The target was an ABC transporter permease from Alphaproteobacteria.

Target sequence: MTRSIYKVDPEQDFAFAVEFMEKPVGHHSAGLQRLLNLFRGEPLEGKYVLVCVKPHREWRLARLTGVRGKPVELVGDIRFTDLETAERAVFRLRWKEHTGQDLAIQ

Starting minibinder sequence: HPKIIYYELVVHGVDGSRLAEAVLKKEDKMLSFVKKVINDEKVMDVEATKIDDGVPFSKIYLANGIVLLNN

In silico complex, binder last:
Amino acid sequence: MTRSIYKVDPEQDFAFAVEFMEKPVGHHSAGLQRLLNLFRGEPLEGKYVLVCVKPHREWRLARLTGVRGKPVELVGDIRFTDLETAERAVFRLRWKEHTGQDLAIQ
Amino acid sequence: HPKIIYYELVVHGVDGSRLAEAVLKKEDKMLSFVKKVINDEKVMDVEATKIDDGVPFSKIYLANGIVLLNN
């Protein structure tokens, strides 16, 4: 079974990034869902994730090492208490990793 | 409409293999499954995707109670 290769295009996929920044959590369009599925499926080594510091209340940005027992690598010093803000931050990092460009949205 | 909520679980091995897969309907059953397997030295992580009326929300469970969001 042959899968089509999906690669993030910073121009064609920009509208989905705008959608995400407006509503990071909840129901998303099929196109945004495809983009998010690509991000979710990344290999563990170097993957940007949120660490649940306090369940449902506090998160931090991190990168996974891909090695069992090795601590996650925390990114920055921000303790997010708003999930949508945290998810936007992760999305920006994943976008830059895939496209080489900062996401130019306020 | 009644909401359809369930959890798709994949147990990943340290060798890169998928050691097990499960579909569970209750959060407490999902958490019990994770607790049972996560500290086995052969297990890298358990990825649990909550499907909430068609909306996926993915978490990665690591040893020692570490939980990650992977949305």

All structures and binding outcomes below were computed, reflecting the predicted quality of the interface, and none was tested by experiment.

For the L69I variant, the predicted affinity improved over the starting design. Binder Leu69, in the fifth strand, had made a backbone hydrogen bond with target Leu50 and rested against Leu50, Cys52 and Trp59. Isoleucine kept all but the Trp59 contact, while binder Leu62 gained target Pro71 and binder Leu68 lost target Leu64. The preference of β-branched residues for strands may have steadied the backbone pairing. This variant became the incumbent, the design on which further edits were made.

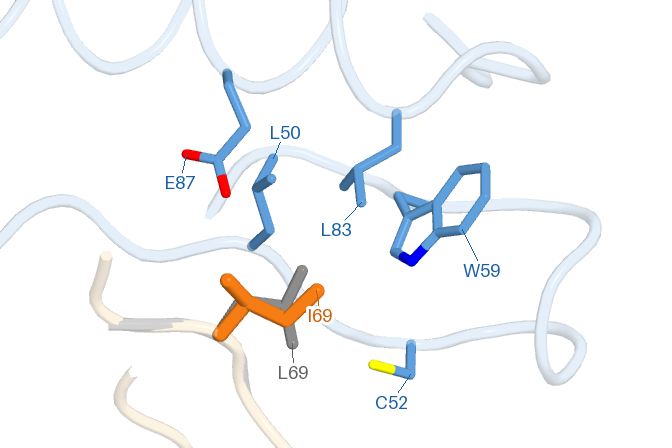
L69I near target Leu50, Cys52 and Trp59, with the old side chain in gray, the new one in orange and target residues in blue. The close-ups each come from a single predicted structure, whose polar contacts are dashed; some don't hold up in repeat predictions, and the text doesn't count them.

The N70L mutant was expected to bind far less avidly than the incumbent and was dropped. Binder Asn70, in the C-terminal tail, had hydrogen-bonded to target Arg94 and the backbone of target Arg40. A leucine side chain can form neither bond, a likely cause, although the mutant could not be placed reliably on the target.

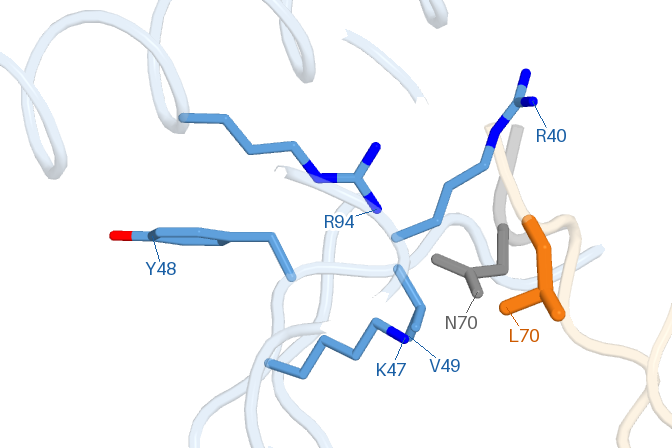
N70L with target Arg40, Lys47, Val49 and Arg94.

V67W seemed to diminish the predicted affinity and was not kept. Both residues touched target Cys52, but tryptophan lacked the backbone hydrogen bond that valine had made with it. Binder Met44, Leu62 and Ile69 also lost contacts, suggesting that the bulky ring disturbed the seating of the fifth strand.

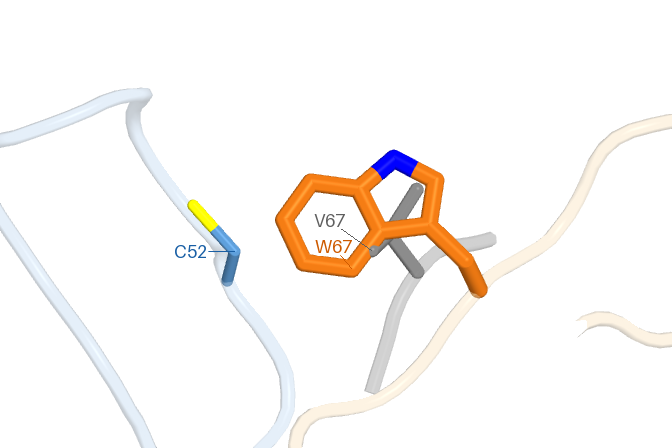
V67W beside target Cys52.

I66E rendered the binder, as modelled, far more potent at binding the target, and the variant became the incumbent. Binder Ile66, in the fifth strand, had no stable partner, whereas glutamate lay against target Pro71 and Val72 and hydrogen-bonded to the Val72 backbone. A carboxylate is well suited to accepting a bond from an exposed loop amide. This attachment, with added contacts from binder Leu68 and Asn71, apparently outweighed losses that included the backbone bond between binder Val67 and target Cys52.

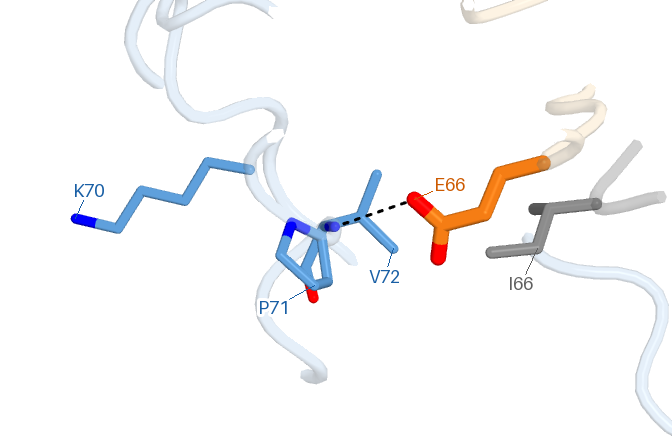
I66E with target Lys70, Pro71 and Val72.

Relative to the incumbent, V14K greatly weakened the predicted association and was discarded. Val14, in a binder loop, had leaned against target Arg68, while lysine found no lasting contact. The edit probably removed a nonpolar support for the arginine and brought a repelling positive charge near it.

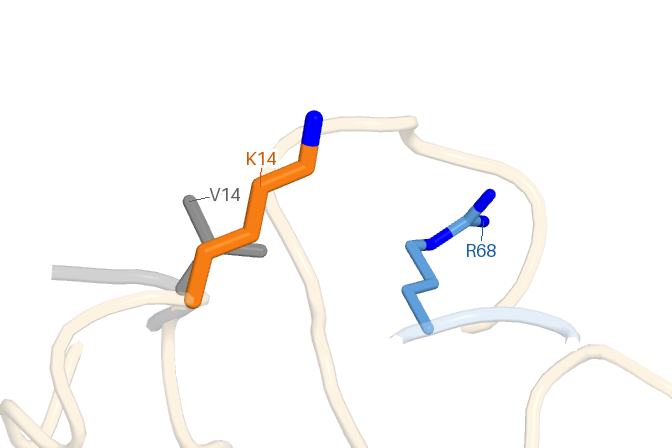
V14K beside target Arg68.

Introducing E41G into the binder lowered its computed affinity, so Glu41 stayed. This loop position only grazed target Arg68 with either residue, and the contacts did not explain the decline. Greater loop flexibility or the loss of a longer-range attraction to the arginine may have contributed.

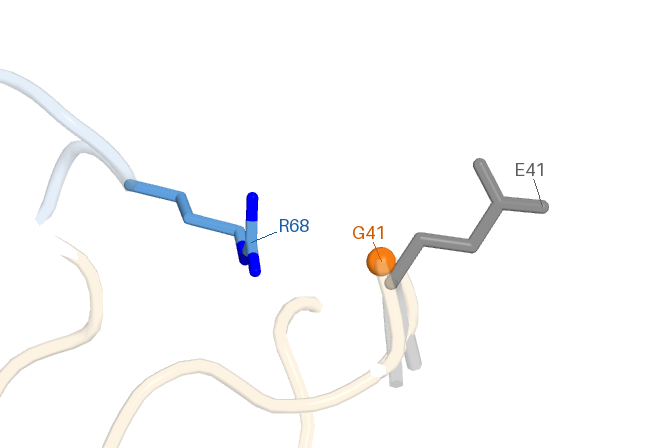
E41G beside target Arg68.

For the I38Q variant, the predicted affinity held roughly steady, and the incumbent was retained. In the binder's first helix, both residues hydrogen-bonded to target Arg68 through the main chain, which plausibly made the exchange of side chains unimportant.

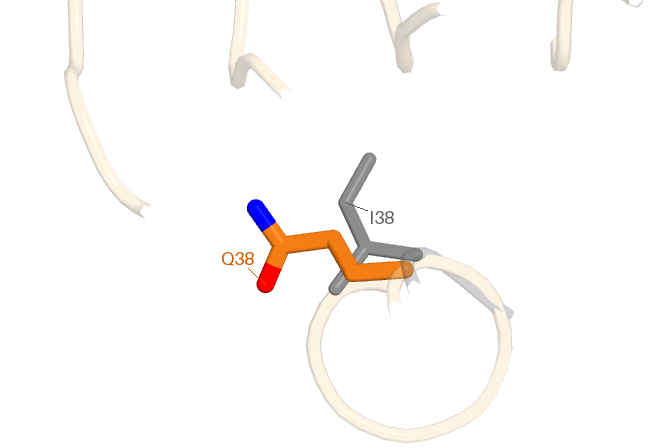
I38Q, with no target residue near enough to be drawn.

The D45A mutant was expected to bind more avidly than the incumbent and replaced it. Position 45, in the binder's third strand, made only marginal contact with target Leu44 before and after. New contacts arose elsewhere, joining binder His12, Met44 and Asn70 to target Leu44, Val67 and Lys47, respectively. Removing a charge from beside a hydrophobic leucine may have let the surrounding surfaces settle closer together.

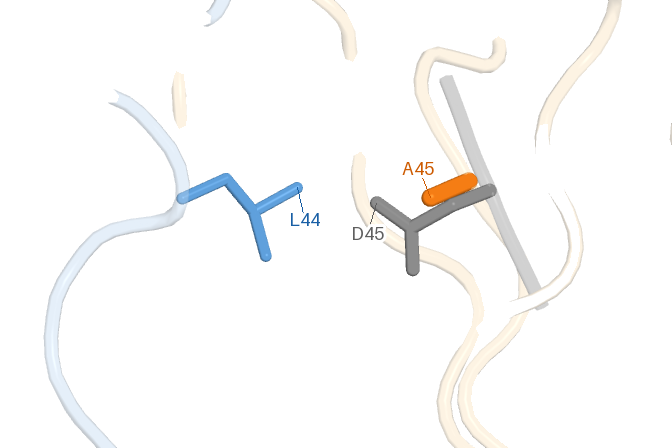
D45A beside target Leu44.

E47Q and L68V, made in the same round, seemed to enhance the predicted affinity, and both were carried forward. Binder residue 47 remained at the fringe of target Arg40. In the fifth strand, binder Leu68 had touched target Val49, Val51, Leu64 and Val72, whereas valine reached only Val49. The reduced contact did not account for the gain. Valine may have suited the strand better, but neither edit could be credited separately.

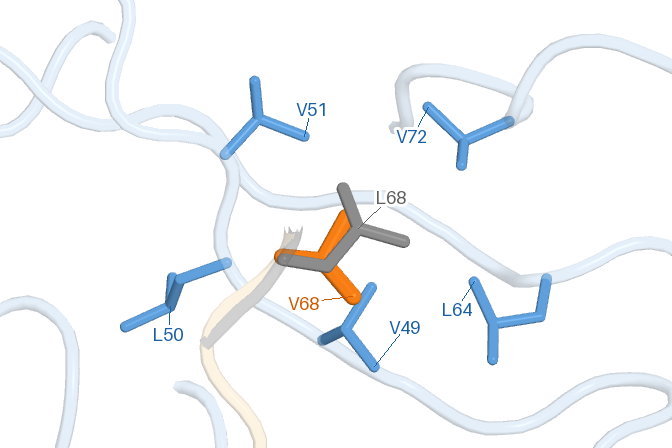
L68V with target Val49, Val51, Leu64 and Val72.

V14L left the binder about as potent at binding as the incumbent in the prediction and was not adopted. Leucine preserved the contact with target Arg68, although binder Asp53 lost its backbone hydrogen bond to target His27. Set beside the lysine result, this suggested that position 14 needed nonpolar character more than an exact size.

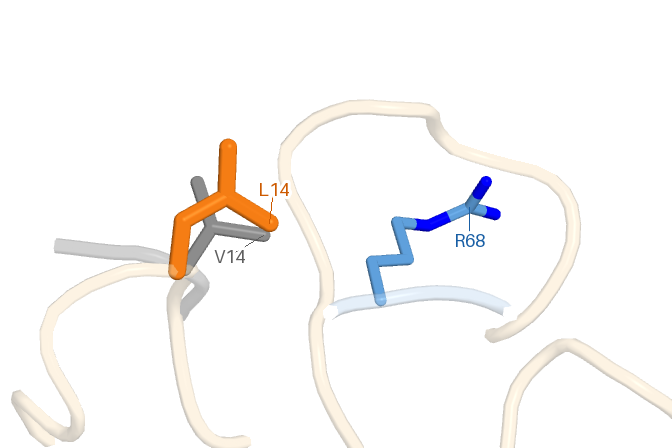
V14L beside target Arg68.

Relative to the incumbent, Q47W weakened the modelled association and was set aside. Glutamine, in the binder's third strand, had scarcely reached target Arg40, while tryptophan spread over target Arg40, Gly41 and Leu44. However, binder His12, Met44 and Pro56 lost their respective contacts with target Leu44, Val67 and Arg40. The large ring appeared to gain its place at the expense of existing interactions.

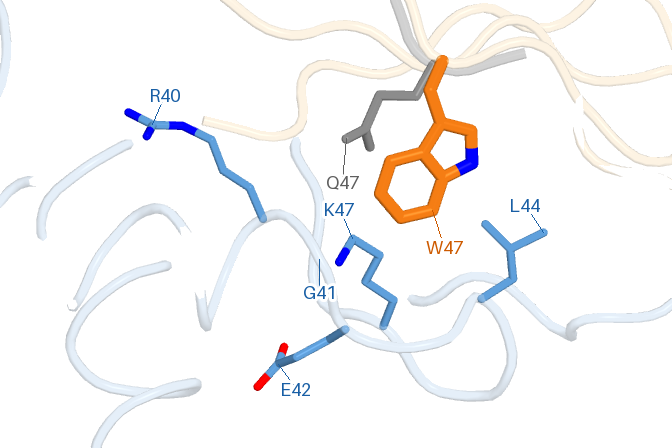
Q47W with target Arg40, Gly41 and Leu44.

Introducing N39D and V68I together lowered the binder's predicted affinity, and neither was kept. Binder loop residue 39 only brushed target Arg68 in either form. Binder Ile68 added target Leu64 to the Val49 contact, and binder Gln47 gained a hydrogen bond to the target Arg40 backbone. These gains left the decline unexplained, and either edit could have caused it.

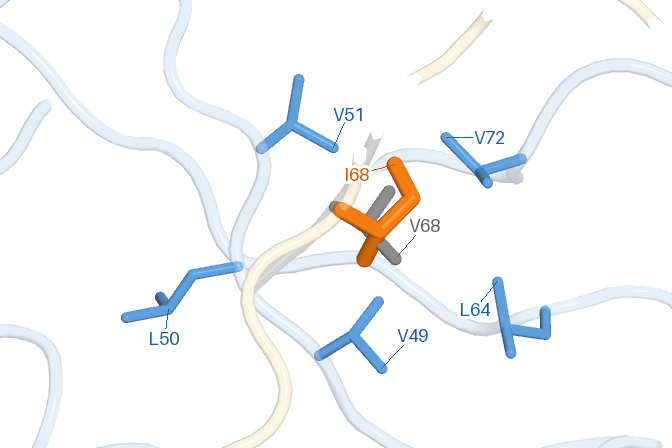
V68I with target Val49, Val51 and Leu64.

For the V68R variant, the computed affinity declined, and the incumbent stood. Arginine extended beyond target Val49 to Val51 and Val72, while binder Glu66 no longer nestled against Val72 and binder Asp53 lost its bond to target His27. Placing a charge on this hydrophobic patch probably cost more than the added contact returned.

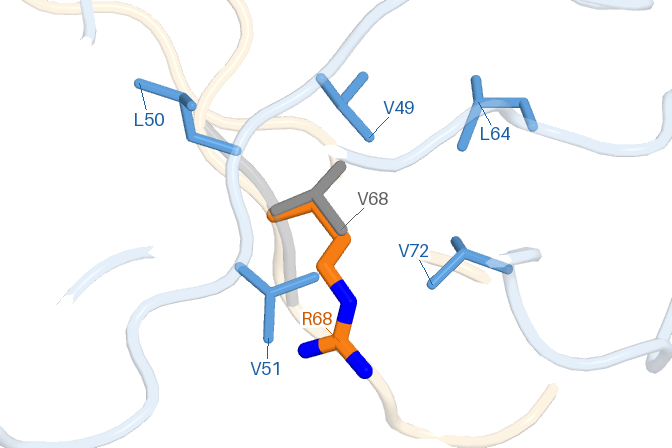
V68R with target Val49, Val51 and Val72.

The double mutant carrying E41K and V68M was expected to bind less avidly than the incumbent and was dropped. Binder Lys41 remained peripheral to target Arg68, though now of like charge. Binder Met68 covered target Val49, Val51, Leu64 and Val72, but binder Ile69 lost its packing against target Leu50, and the bond from binder Asp53 to target His27 disappeared. Repulsion at position 41 and crowding at 68 were both plausible, and this round could not separate them.

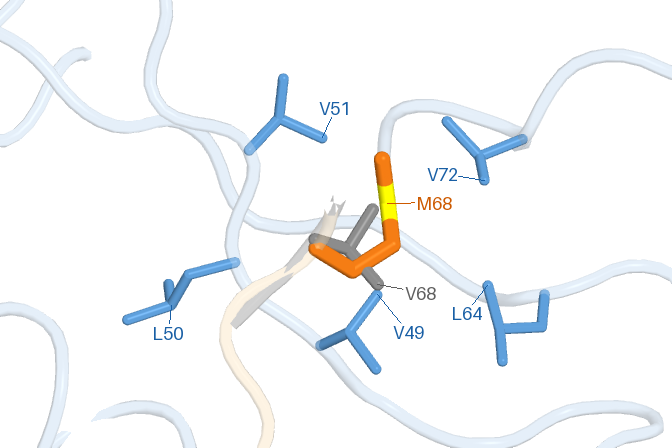
V68M with target Val49, Val51, Leu64 and Val72.

P56K seemed to leave the predicted affinity essentially intact, and the incumbent kept its proline. In the binder's fourth strand, lysine maintained the contact with target Arg40 and added a hydrogen bond to target Asn37, while binder Gln47 bonded to the Arg40 backbone. These gains may have been offset by the positive charge close to Arg40 and the loss of the bond between binder Asp53 and target His27.

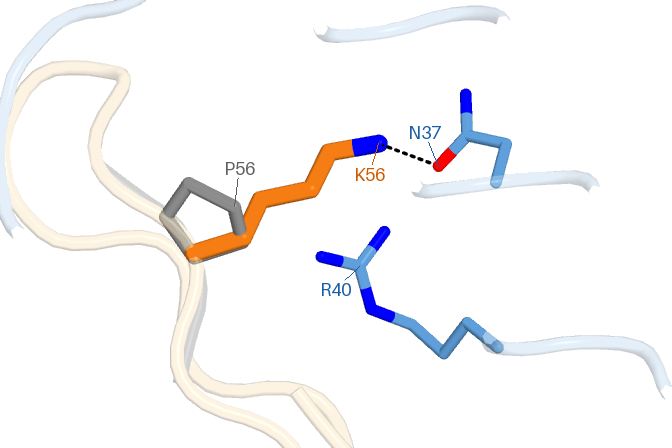
P56K with target Asn37 and Arg40.

N70Y rendered the binder, as modelled, far less potent at binding than the incumbent and was discarded. Tyrosine kept a hydrogen bond to the target Arg40 backbone and added others to target Lys47 and the Phe39 backbone. It touched target Arg94 but no longer hydrogen-bonded to it, and binder Pro56 parted from Arg40. Together with the leucine result, this suggested a need for a compact polar residue able to bridge Arg40 and Arg94.

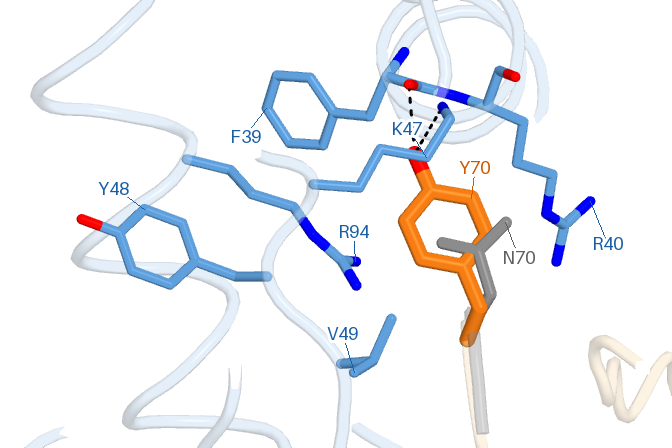
N70Y with target Phe39, Arg40, Lys47 and Arg94.

Relative to the incumbent, R18F with I60Q greatly weakened the predicted association, and neither was retained. Binder loop residue 18 had no persistent target contact in either form. Binder Ile60, in the fourth strand, had rested against target Lys47, whereas glutamine only skimmed Lys47 and Leu44, and binder His12 lost target Leu44. Weaker nonpolar packing was a possible cause, though an indirect effect of R18F could not be excluded.

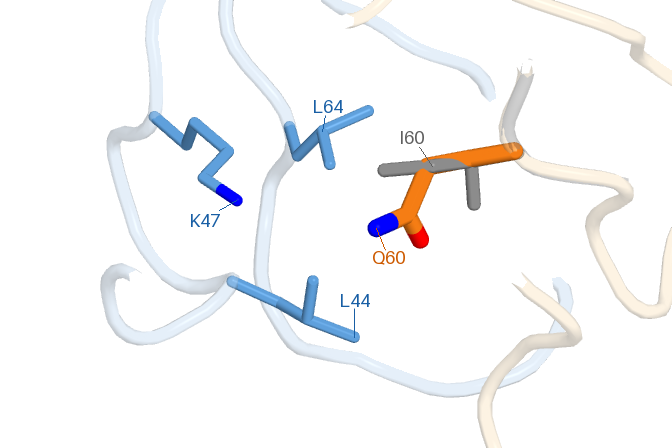
I60Q with target Leu44, Lys47 and Leu64.

Introducing I60R into the binder sharply lowered its computed affinity, so Ile60 stayed. Arginine formed a hydrogen bond to the target Arg40 backbone but gave up the contact with target Lys47, as did binder Asn70. Isoleucine probably suited the aliphatic stem of that lysine, which a long residue of like charge would complement poorly.

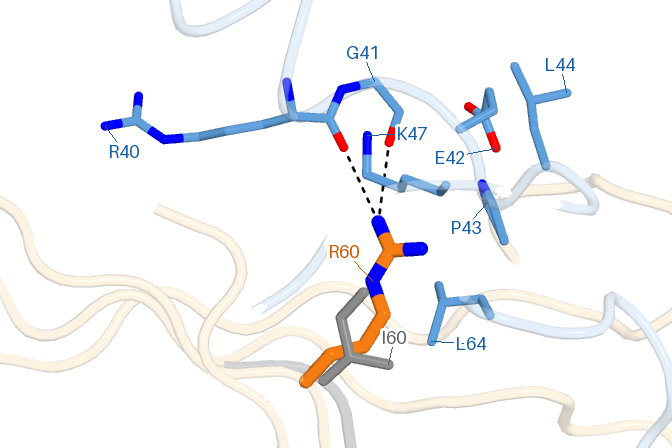
I60R with target Arg40, Leu44 and Lys47.

The best design overall combined D45A, E47Q, I66E, L68V and L69I. It had a confidently modelled interface and was predicted to bind far more strongly than the starting design.

Its sequence was: HPKIIYYELVVHGVDGSRLAEAVLKKEDKMLSFVKKVINDEKVMAVQATKIDDGVPFSKIYLANGEVVINN

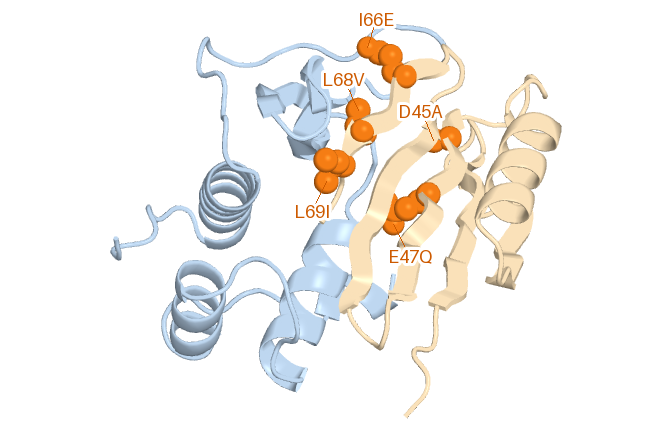
The whole final complex, with the target in pale blue, the binder in pale orange and side chains that differ from the start as orange spheres.

The predictions favored a binder that engaged this target through its fifth strand and tail. They preferred glutamate at binder position 66, bonding to the target Val72 backbone, and isoleucine at 69, pairing with target Leu50. Asparagine at 70 bridged target Arg40 and Arg94, and binder Asn71, which was never varied, bonded to target Glu87 and Arg94. The best design had a small valine at 68 against target Val49, although only its advantage over arginine was tested in isolation.

Elsewhere on the binder, the predictions favored isoleucine at 60 against target Lys47, valine or leucine at 14 against target Arg68, alanine over aspartate at 45, and retention of Glu41. The binder also held target Arg68 through the backbones of residues 38, 40 and 43, and it tolerated glutamine at 38 and lysine at 56. The predictions disfavored positive charge at 14, 60 and 68, tryptophan at 47 and 67, and leucine or tyrosine at 70. Larger side chains often touched more of the target while the predicted affinity fell, so added contact alone was a poor guide to a better design.